# Substitutions in a nanobody against a DUF2493 protein

The target is a DUF2493 domain-containing protein from Hyphomicrobiales.

Target sequence: MRVIVCGSGHADYSHLVAFELTQLHKRQPIRVLAHGGGQGVCAAAEEWARLNAVSVVRYPPNWVRLGKKAEAMRNEFMLEDSRPDMVIAFPGGDCTADLVRRALGHRLAVYSVPARDVPQQSRVVQIRKASARQAA

Starting nanobody, numbered sequentially along the chain: EVQLVESGGGVVQPGRSLRLSCAASGFPFKLYAMHWVRQAPGKGLEWIGNIGPFDLTLYNPSLKSLVTISRDDSTNTLYLQMNSLRAEDTAIYYCARQDVITYELDYWGKGTLVTVSS

Predicted starting complex, target first:
Amino acid sequence: MRVIVCGSGHADYSHLVAFELTQLHKRQPIRVLAHGGGQGVCAAAEEWARLNAVSVVRYPPNWVRLGKKAEAMRNEFMLEDSRPDMVIAFPGGDCTADLVRRALGHRLAVYSVPARDVPQQSRVVQIRKASARQAA
Amino acid sequence: EVQLVESGGGVVQPGRSLRLSCAASGFPFKLYAMHWVRQAPGKGLEWIGNIGPFDLTLYNPSLKSLVTISRDDSTNTLYLQMNSLRAEDTAIYYCARQDVITYELDYWGKGTLVTVSS
């Protein structure tokens, strides 16, 4: 399978990255791992790929030519060019959220991996959301 | 509309096993990470674990040896297998869908009650 990995460039999720990629690789062997480059999650994914003999393709942003549009334009190009079967998104910032949103627009499977901490959520309000949508 | 309906709860004896189901509809189930969360009487919410696309799982470390989460994408059904049940496992068990962008649990079922009692 062909997979995109994205997430924080700062937080250390290296153990979580290795765990999830190993789990996926056992179920469906990863042939190509694509990422946007940089530190953090992407670096951990590349190290995992090296240890598992998985091919890596990097899609760095062109900051020099594109400035503040660089990451968004890289995200769209990466989705089109890498032809992934899925995106695995570890916790990250606005750039990660942008890639996930674009992947959903391409109707790709996206696994947004939660932090290992327990989620703190209110009860579901499905009926209210549906009523608000009808009113609009 | 998104709907999540848990079932399989009831009264069970300590030491027994129980399998809960969550029927999902109104969204492309196979594309979403799904969660199990429980709430014991008078307690806060406790996360049990999740299962993503391609059956990628992550568990609460304190429950990892006692639970197994699975999914059947052909029937849009999420499962929770619980083993060696104890009185402290008495709770309302909820399934929930993870918002892909925010990571928040945006839709929850009404829950199913599990009572572990002699």
């Amino acid at each position: 399978m062909r997979v995109i990995v994205c997430g924080s460039g700062h937080a250390d999720y290296s153990h979580l990255v290795a765990f999830e990629l190993t789990q996926l690789h056992k179920r469906q062997p990863i042939r190509v791992l694509a990422h946007g480059g940089g530190q953090g999650v992407c670096a951990a994914a590349e190290e995992w790929a090296r240890l598992n003999a998985v091919s890596v393709v990097r899609y760095p942003p062109n900051w020099v030519r594109l400035g503040k549009k660089a990451e968004a334009m890289r995200n769209e190009f990466m989705l089109e060019d890498s032809r992934p079967d899925m995106v695995i998104a570890f916790p990250g910032g606005d750039c990660t959220a942008d890639l996930v949103r674009r992947a959903l627009g391409h109707r790709l499977a996206v696994y947004s991996v939660p932090a290992r901490d327990v989620p703190q959520q209110s009860r579901v309000v499905q009926i209210r959301k549906a009523s608000a949508r009808q009113a609009a | 509309e998104v709907q999540l309906v848990e079932s399989g709860g009831g009264v069970v004896q300590p030491g027994r096993s129980l399998r809960l189901s969550c029927a999902a509809s109104g969204f492309p189930f196979k594309l979403y990470a799904m969660h199990w969360v429980r709430q014991a009487p008078g307690k806060g919410l406790e996360w049990i674990g999740n299962i993503g696309p391609f059956d990628l799982t992550l568990y609460n470390p304190s429950l990892k040896s006692l639970v197994t989460i699975s999914r059947d994408d052909s029937t849009n059904t999420l499962y929770l297998q619980m083993n060696s049940l104890r009185a402290e496992d008495t709770a309302i068990y909820y399934c929930a869908r993870q918002d892909v962008i925010t990571y928040e649990l945006d839709y929850w079922g009404k829950g199913t009650l599990v009572t572990v009692s002699s």

All structures and binding effects described here are computed predictions, not measurements.

## Trial 1: L56H

Problem: The starting nanobody is the first baseline. Its CDR2 residue Leu56 rests against target Gln23, Leu24 and Tyr111. How does histidine fare there?

Solution: It scores far below the baseline, which is kept. No reliable pose emerges, possibly because a polar ring suits this largely hydrophobic patch poorly.

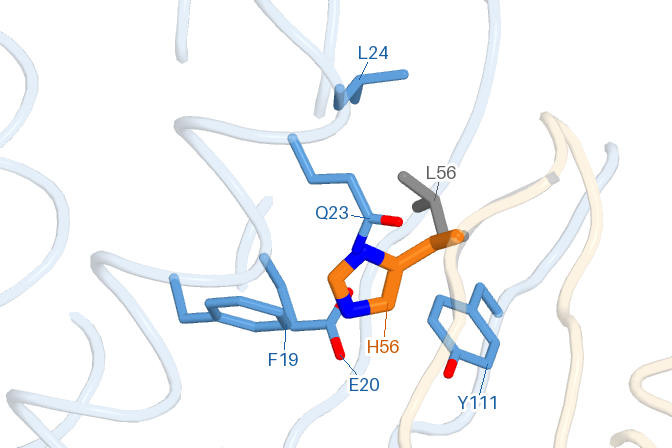
L56H overlaid on the baseline pose near target Gln23, Leu24 and Tyr111, with the old side chain gray, the new one orange and target residues blue. In every panel, a dashed line is a polar contact in that particular model; the description keeps to bonds found in a majority of the models.

## Trial 2: A33N

Problem: Ala33 in CDR1 touches target Tyr111. What happens with asparagine?

Solution: A33N ranks higher and becomes the baseline. Asn33 keeps that contact and adds a hydrogen bond to the backbone of target Ser112. The amide probably helps by pairing with an exposed polar group on the strand, which a methyl cannot do.

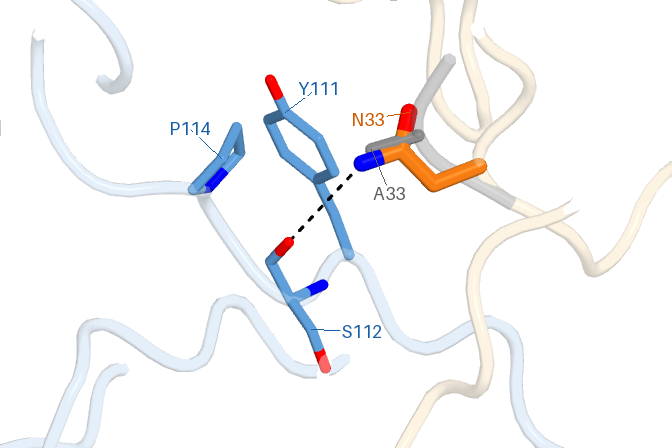
A33N beside target Tyr111, Ser112 and Pro114.

## Trial 3: V100L

Problem: The nanobody's Val100, in CDR3, contacts target Leu104 and Val110, and its backbone hydrogen-bonds to target Ser112. How does leucine compare?

Solution: Leucine is predicted to improve binding, making A33N/V100L the baseline. It keeps the backbone bond and lies against target Leu104 and Ser112, leaving Val110. Elsewhere in the nanobody, Asn33 gains a hydrogen bond to the backbone of target Val110, Pro53 reaches target Met86, and Ile101 meets target Val100, while Asp55 loses its backbone bond to target Arg27. The longer side chain may help neighboring loops settle more closely.

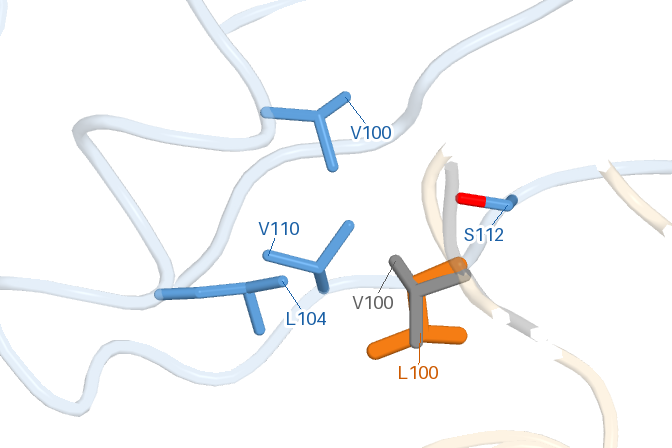
V100L among target Val100, Leu104, Val110 and Ser112.

## Trial 4: L58F

Problem: Leu58 in CDR2 nestles against target Leu16, Phe19 and Pro114. What does phenylalanine do?

Solution: It underperforms heavily in silico. The pose shifts, Phe58 contacts target Arg116 instead, and nanobody framework residue Trp108 loses target Ile127. The rigid ring is probably too bulky for leucine's niche.

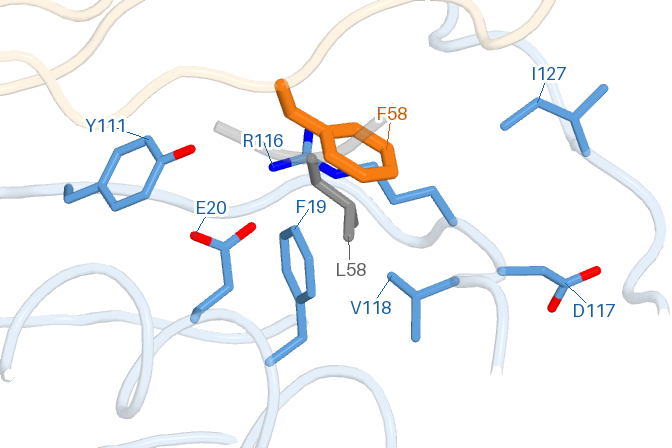
L58F with target Phe19, Tyr111, Arg116 and Ile127.

## Trial 5: N50L

Problem: Asn50 in CDR2 touches target Tyr111 and Pro114 and hydrogen-bonds to that tyrosine. How does the similarly sized leucine rank?

Solution: It ranks far lower. Leu50 still touches both residues but cannot form the hydrogen bond, and nanobody Asn33 loses its bond to target Val110. Packing alone seems insufficient here.

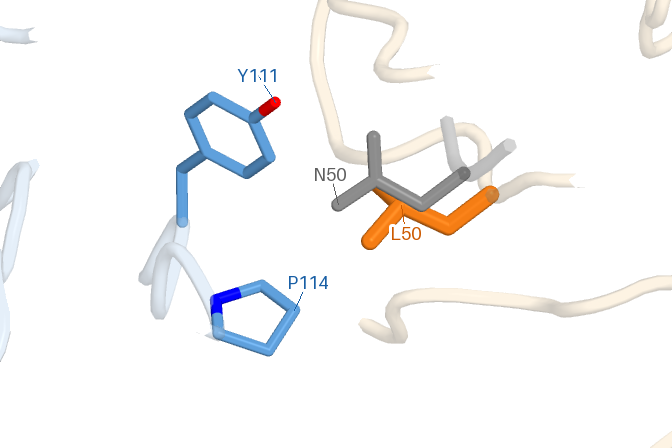
N50L next to target Tyr111 and Pro114.

## Trial 6: N33Q

Problem: Nanobody Asn33 hydrogen-bonds to the target backbone at Val110 and Ser112 and leans on Tyr111 between them. What follows from lengthening it to glutamine?

Solution: N33Q scores below the baseline. Gln33 retains the Tyr111 contact and Ser112 bond but not the Val110 bond, and nanobody Asn50 loses its bond to target Tyr111. The extra methylene probably puts the amide out of register.

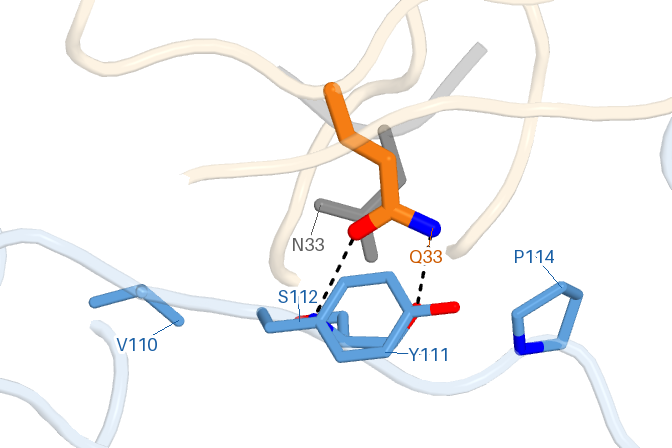
N33Q along target Val110, Tyr111 and Ser112.

## Trial 7: H35N

Problem: His35 in CDR1 touches target Pro114. What is the effect of asparagine?

Solution: The variant ranks about level, and the baseline keeps histidine. Asn35 makes no persistent target contact. In the nanobody framework, Trp108 loses target Ile127, but Trp47 now meets target Pro114, which may compensate.

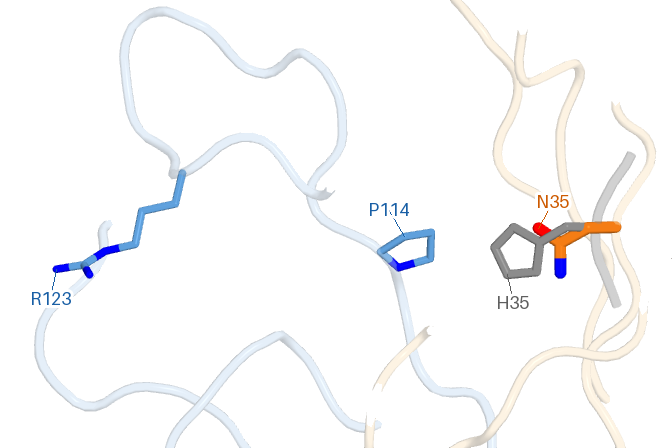
N35 and the original histidine in H35N, near target Pro114 and Arg123.

## Trial 8: L56Y

Problem: Nanobody Leu56 now sits among target Gln23, Leu24, Met86 and Tyr111. How does tyrosine fare?

Solution: It is far inferior by the score, and the complex cannot be modelled with confidence. As with histidine, a flat ring bearing a polar group may not fit this pocket.

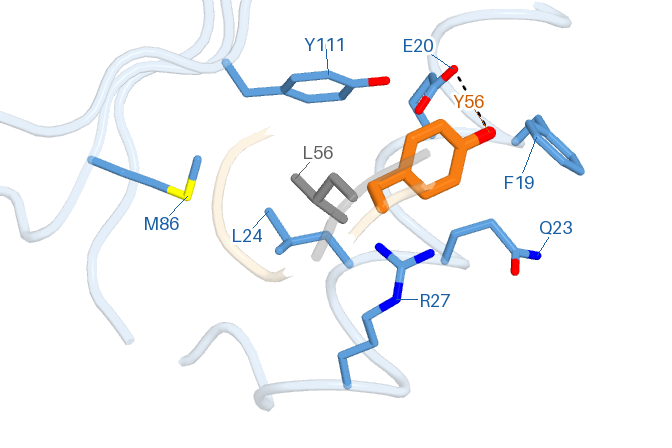
L56Y with target Gln23, Leu24, Met86 and Tyr111.

## Trial 9: N33T

Problem: Nanobody Asn33 bridges the backbone of target Val110 and Ser112. What happens with threonine, which is also polar?

Solution: The substitution is predicted to impair binding greatly. Thr33 loses those bonds and only grazes target Tyr111, while nanobody Pro53 loses target Met86, Ala109 and Val110. The short, branched side chain probably cannot reach the strand's backbone.

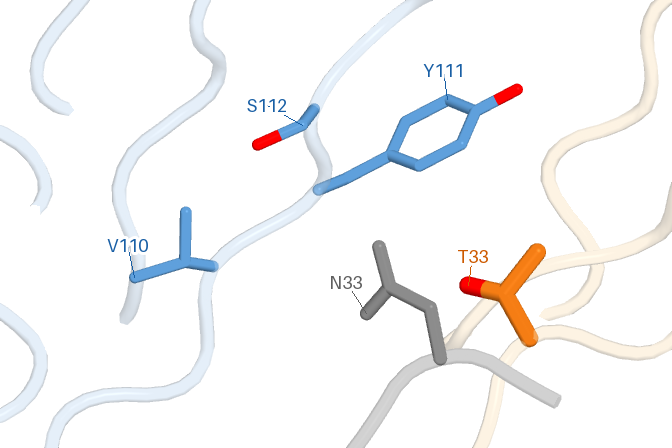
N33T beside target Val110, Tyr111 and Ser112.

## Trial 10: L56I

Problem: Nanobody Leu56 contacts target Gln23, Leu24, Met86 and Tyr111. How does its isomer compare?

Solution: Isoleucine scores far below leucine. It keeps these contacts except Gln23, a modest change that does not fully explain the drop. Branching nearer the backbone may spoil the fit, suggesting that hydrophobicity is not enough.

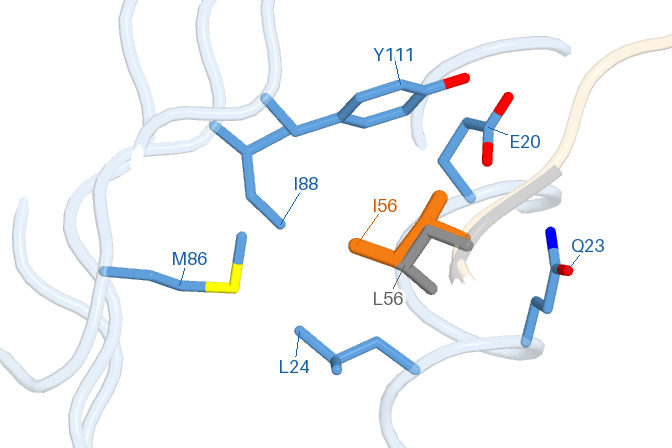
L56I among target Gln23, Leu24, Met86 and Tyr111.

## Trial 11: N50E

Problem: Nanobody Asn50 hydrogen-bonds to target Tyr111 and adjoins target Pro114. What does glutamate do?

Solution: It ranks much lower and yields no dependable pose. Burying a longer, charged side chain is probably costly. Together with N50L, this suggests a preference for a compact, neutral hydrogen-bonding group.

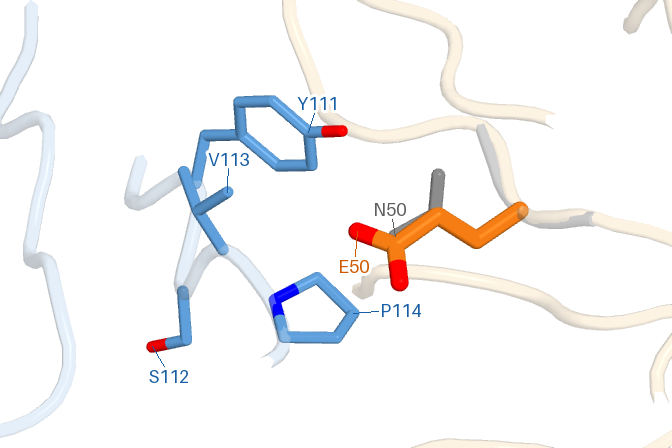
N50E overlaid on the baseline pose near target Tyr111 and Pro114.

## Trial 12: Y107E

Problem: Tyr107 in CDR3 lies against target Gln134, in a helix near the chain's end. How does glutamate fare?

Solution: It scores about the same and is not carried forward. Glu107 forms a salt bridge with target Arg133 instead, perhaps merely offsetting the lost packing.

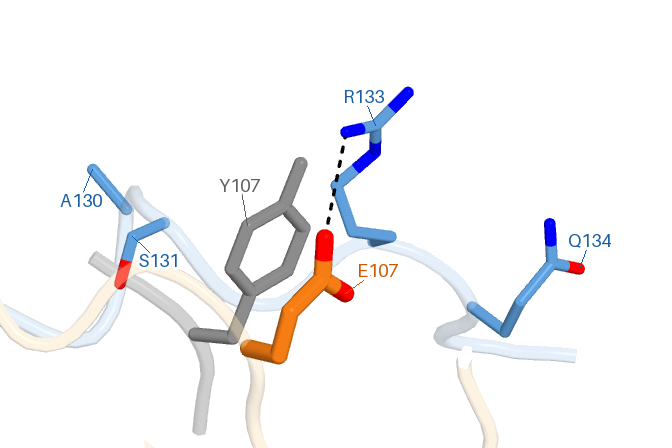
Y107E near target Arg133 and Gln134.

## Trial 13: Y107F

Problem: What if nanobody Tyr107, touching target Gln134, loses its hydroxyl to become phenylalanine?

Solution: Predicted binding is essentially unchanged, and tyrosine stays. Phe107 rests on target Arg133 instead. With glutamate also tolerated, this position appears to depend little on side-chain chemistry.

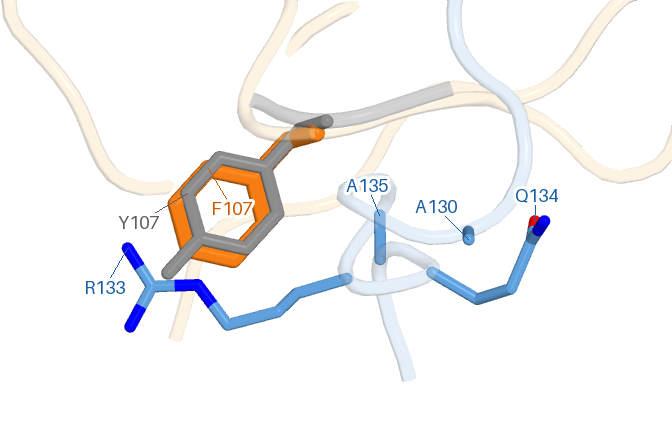
Y107F beside target Ala130, Arg133 and Gln134.

## Trial 14: N33Y

Problem: Nanobody Asn33 bonds to the target backbone on either side of Tyr111. How does tyrosine rank in its place?

Solution: It ranks far below the baseline, with no trustworthy pose. The large ring probably crowds the strand while removing the amide's bonds.

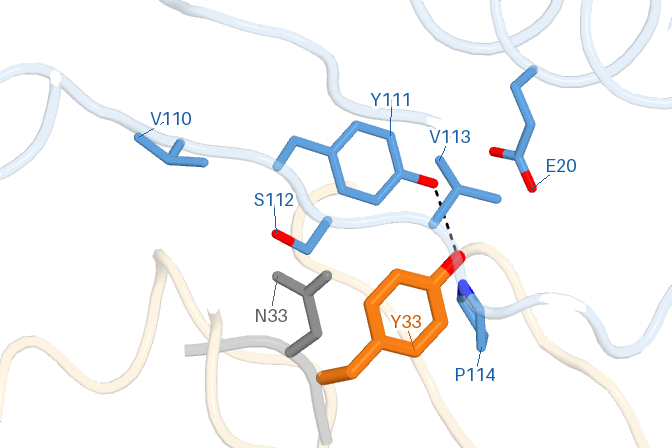
N33Y with target Val110, Tyr111 and Ser112.

## Trial 15: Q98N

Problem: Gln98 in CDR3 hydrogen-bonds to the backbone of target Ser112. What does shortening it to asparagine do?

Solution: Q98N underperforms in silico by a wide margin. Asn98 only brushes Ser112 and the bond disappears, most likely because the amide falls short.

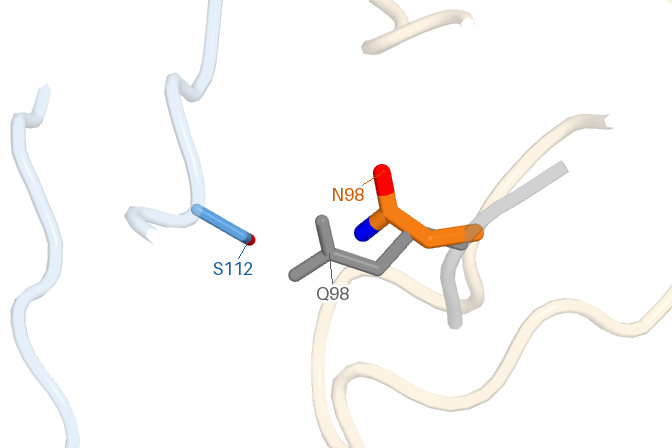
Q98N next to target Ser112.

## Trial 16: N33L

Problem: Nanobody Asn33 engages target Val110, Tyr111 and Ser112. What happens with the similarly shaped leucine?

Solution: It is greatly inferior by the score, and its placement is uncertain. Leucine's side chain cannot hydrogen-bond, so it may bury polar backbone groups without satisfying them.

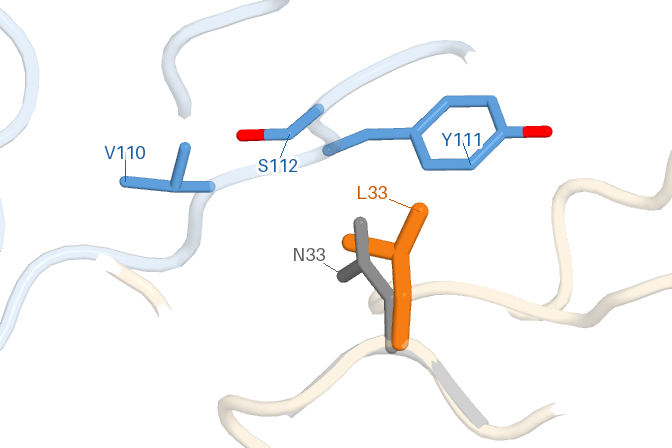
N33L overlaid on the baseline pose beside target Val110, Tyr111 and Ser112.

## Trial 17: P53A

Problem: Pro53 in CDR2 fits against target Met86, Ala109, Val110 and Tyr111. How does alanine compare?

Solution: It is predicted to impair binding. Ala53 merely skims those residues, and nanobody Asn33 loses its bond to target Val110. Proline's ring probably both fills the space and steadies the loop.

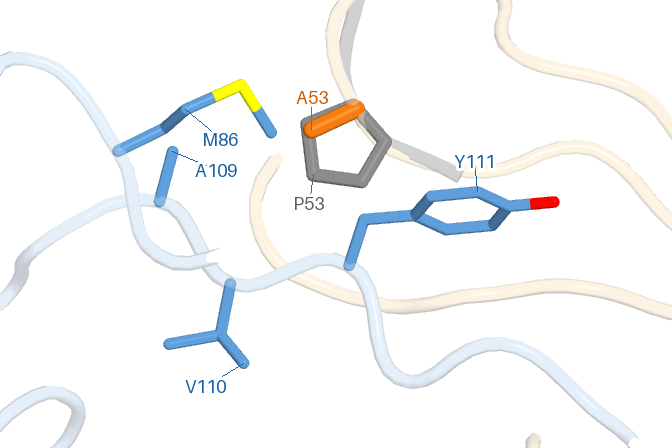
P53A with target Met86, Ala109, Val110 and Tyr111.

## Trial 18: H35M

Problem: Nanobody His35 borders target Pro114. What is the effect of methionine?

Solution: It scores below the baseline. Met35 has no lasting target contact, but neither does the tolerated Asn35, so that loss alone does not explain the result.

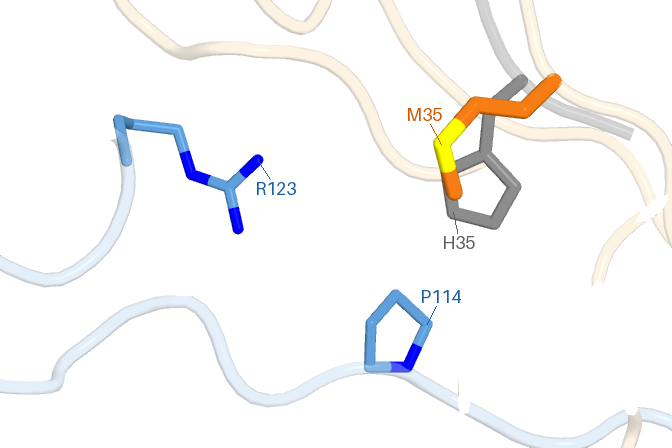
H35M near target Pro114 and Arg123.

## What this target wants from a binder

The best design overall is A33N/V100L, which ranks far above the start and has a confidently predicted interface.

Final sequence: EVQLVESGGGVVQPGRSLRLSCAASGFPFKLYNMHWVRQAPGKGLEWIGNIGPFDLTLYNPSLKSLVTISRDDSTNTLYLQMNSLRAEDTAIYYCARQDLITYELDYWGKGTLVTVSS

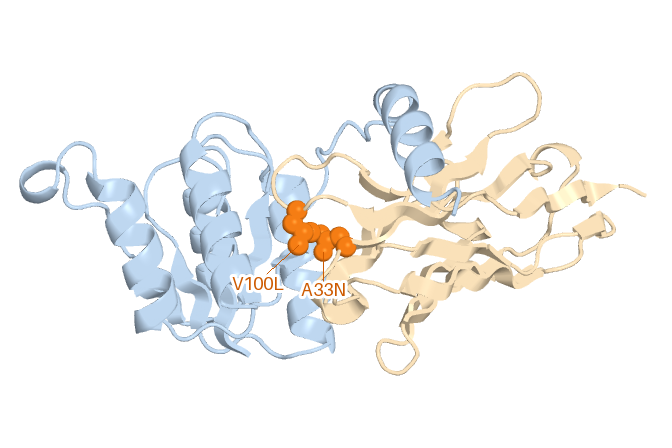
The whole complex, with the target pale blue, the nanobody pale orange and the A33N/V100L side chains as orange spheres.

The predictions favor neutral amides of just the right length along the target strand from Val110 to Ser112. Nanobody Asn33 and Gln98 bond to its backbone, and Asn50 bonds to target Tyr111.

Around this polar center, they favor closely fitted nonpolar side chains on the nanobody: Leu100 against target Leu104, Pro53 against target Met86 and the strand, Leu56 between target Leu24 and Tyr111, and Leu58 by target Leu16 and Phe19. Nanobody Phe54, Thr57, Ile101 and Tyr103 also contribute to the modelled interface but are untested. Nanobody position 107 accepts glutamate or phenylalanine without gain, and position 35 tolerates asparagine better than methionine.

The predictions argue against aromatic rings at nanobody positions 33, 56 and 58, β-branching at 33 and 56, leucine at 33 or 50, glutamate at 50, and trimming Pro53 to alanine. Even a methylene added to Asn33 or removed from Gln98 is expected to weaken binding.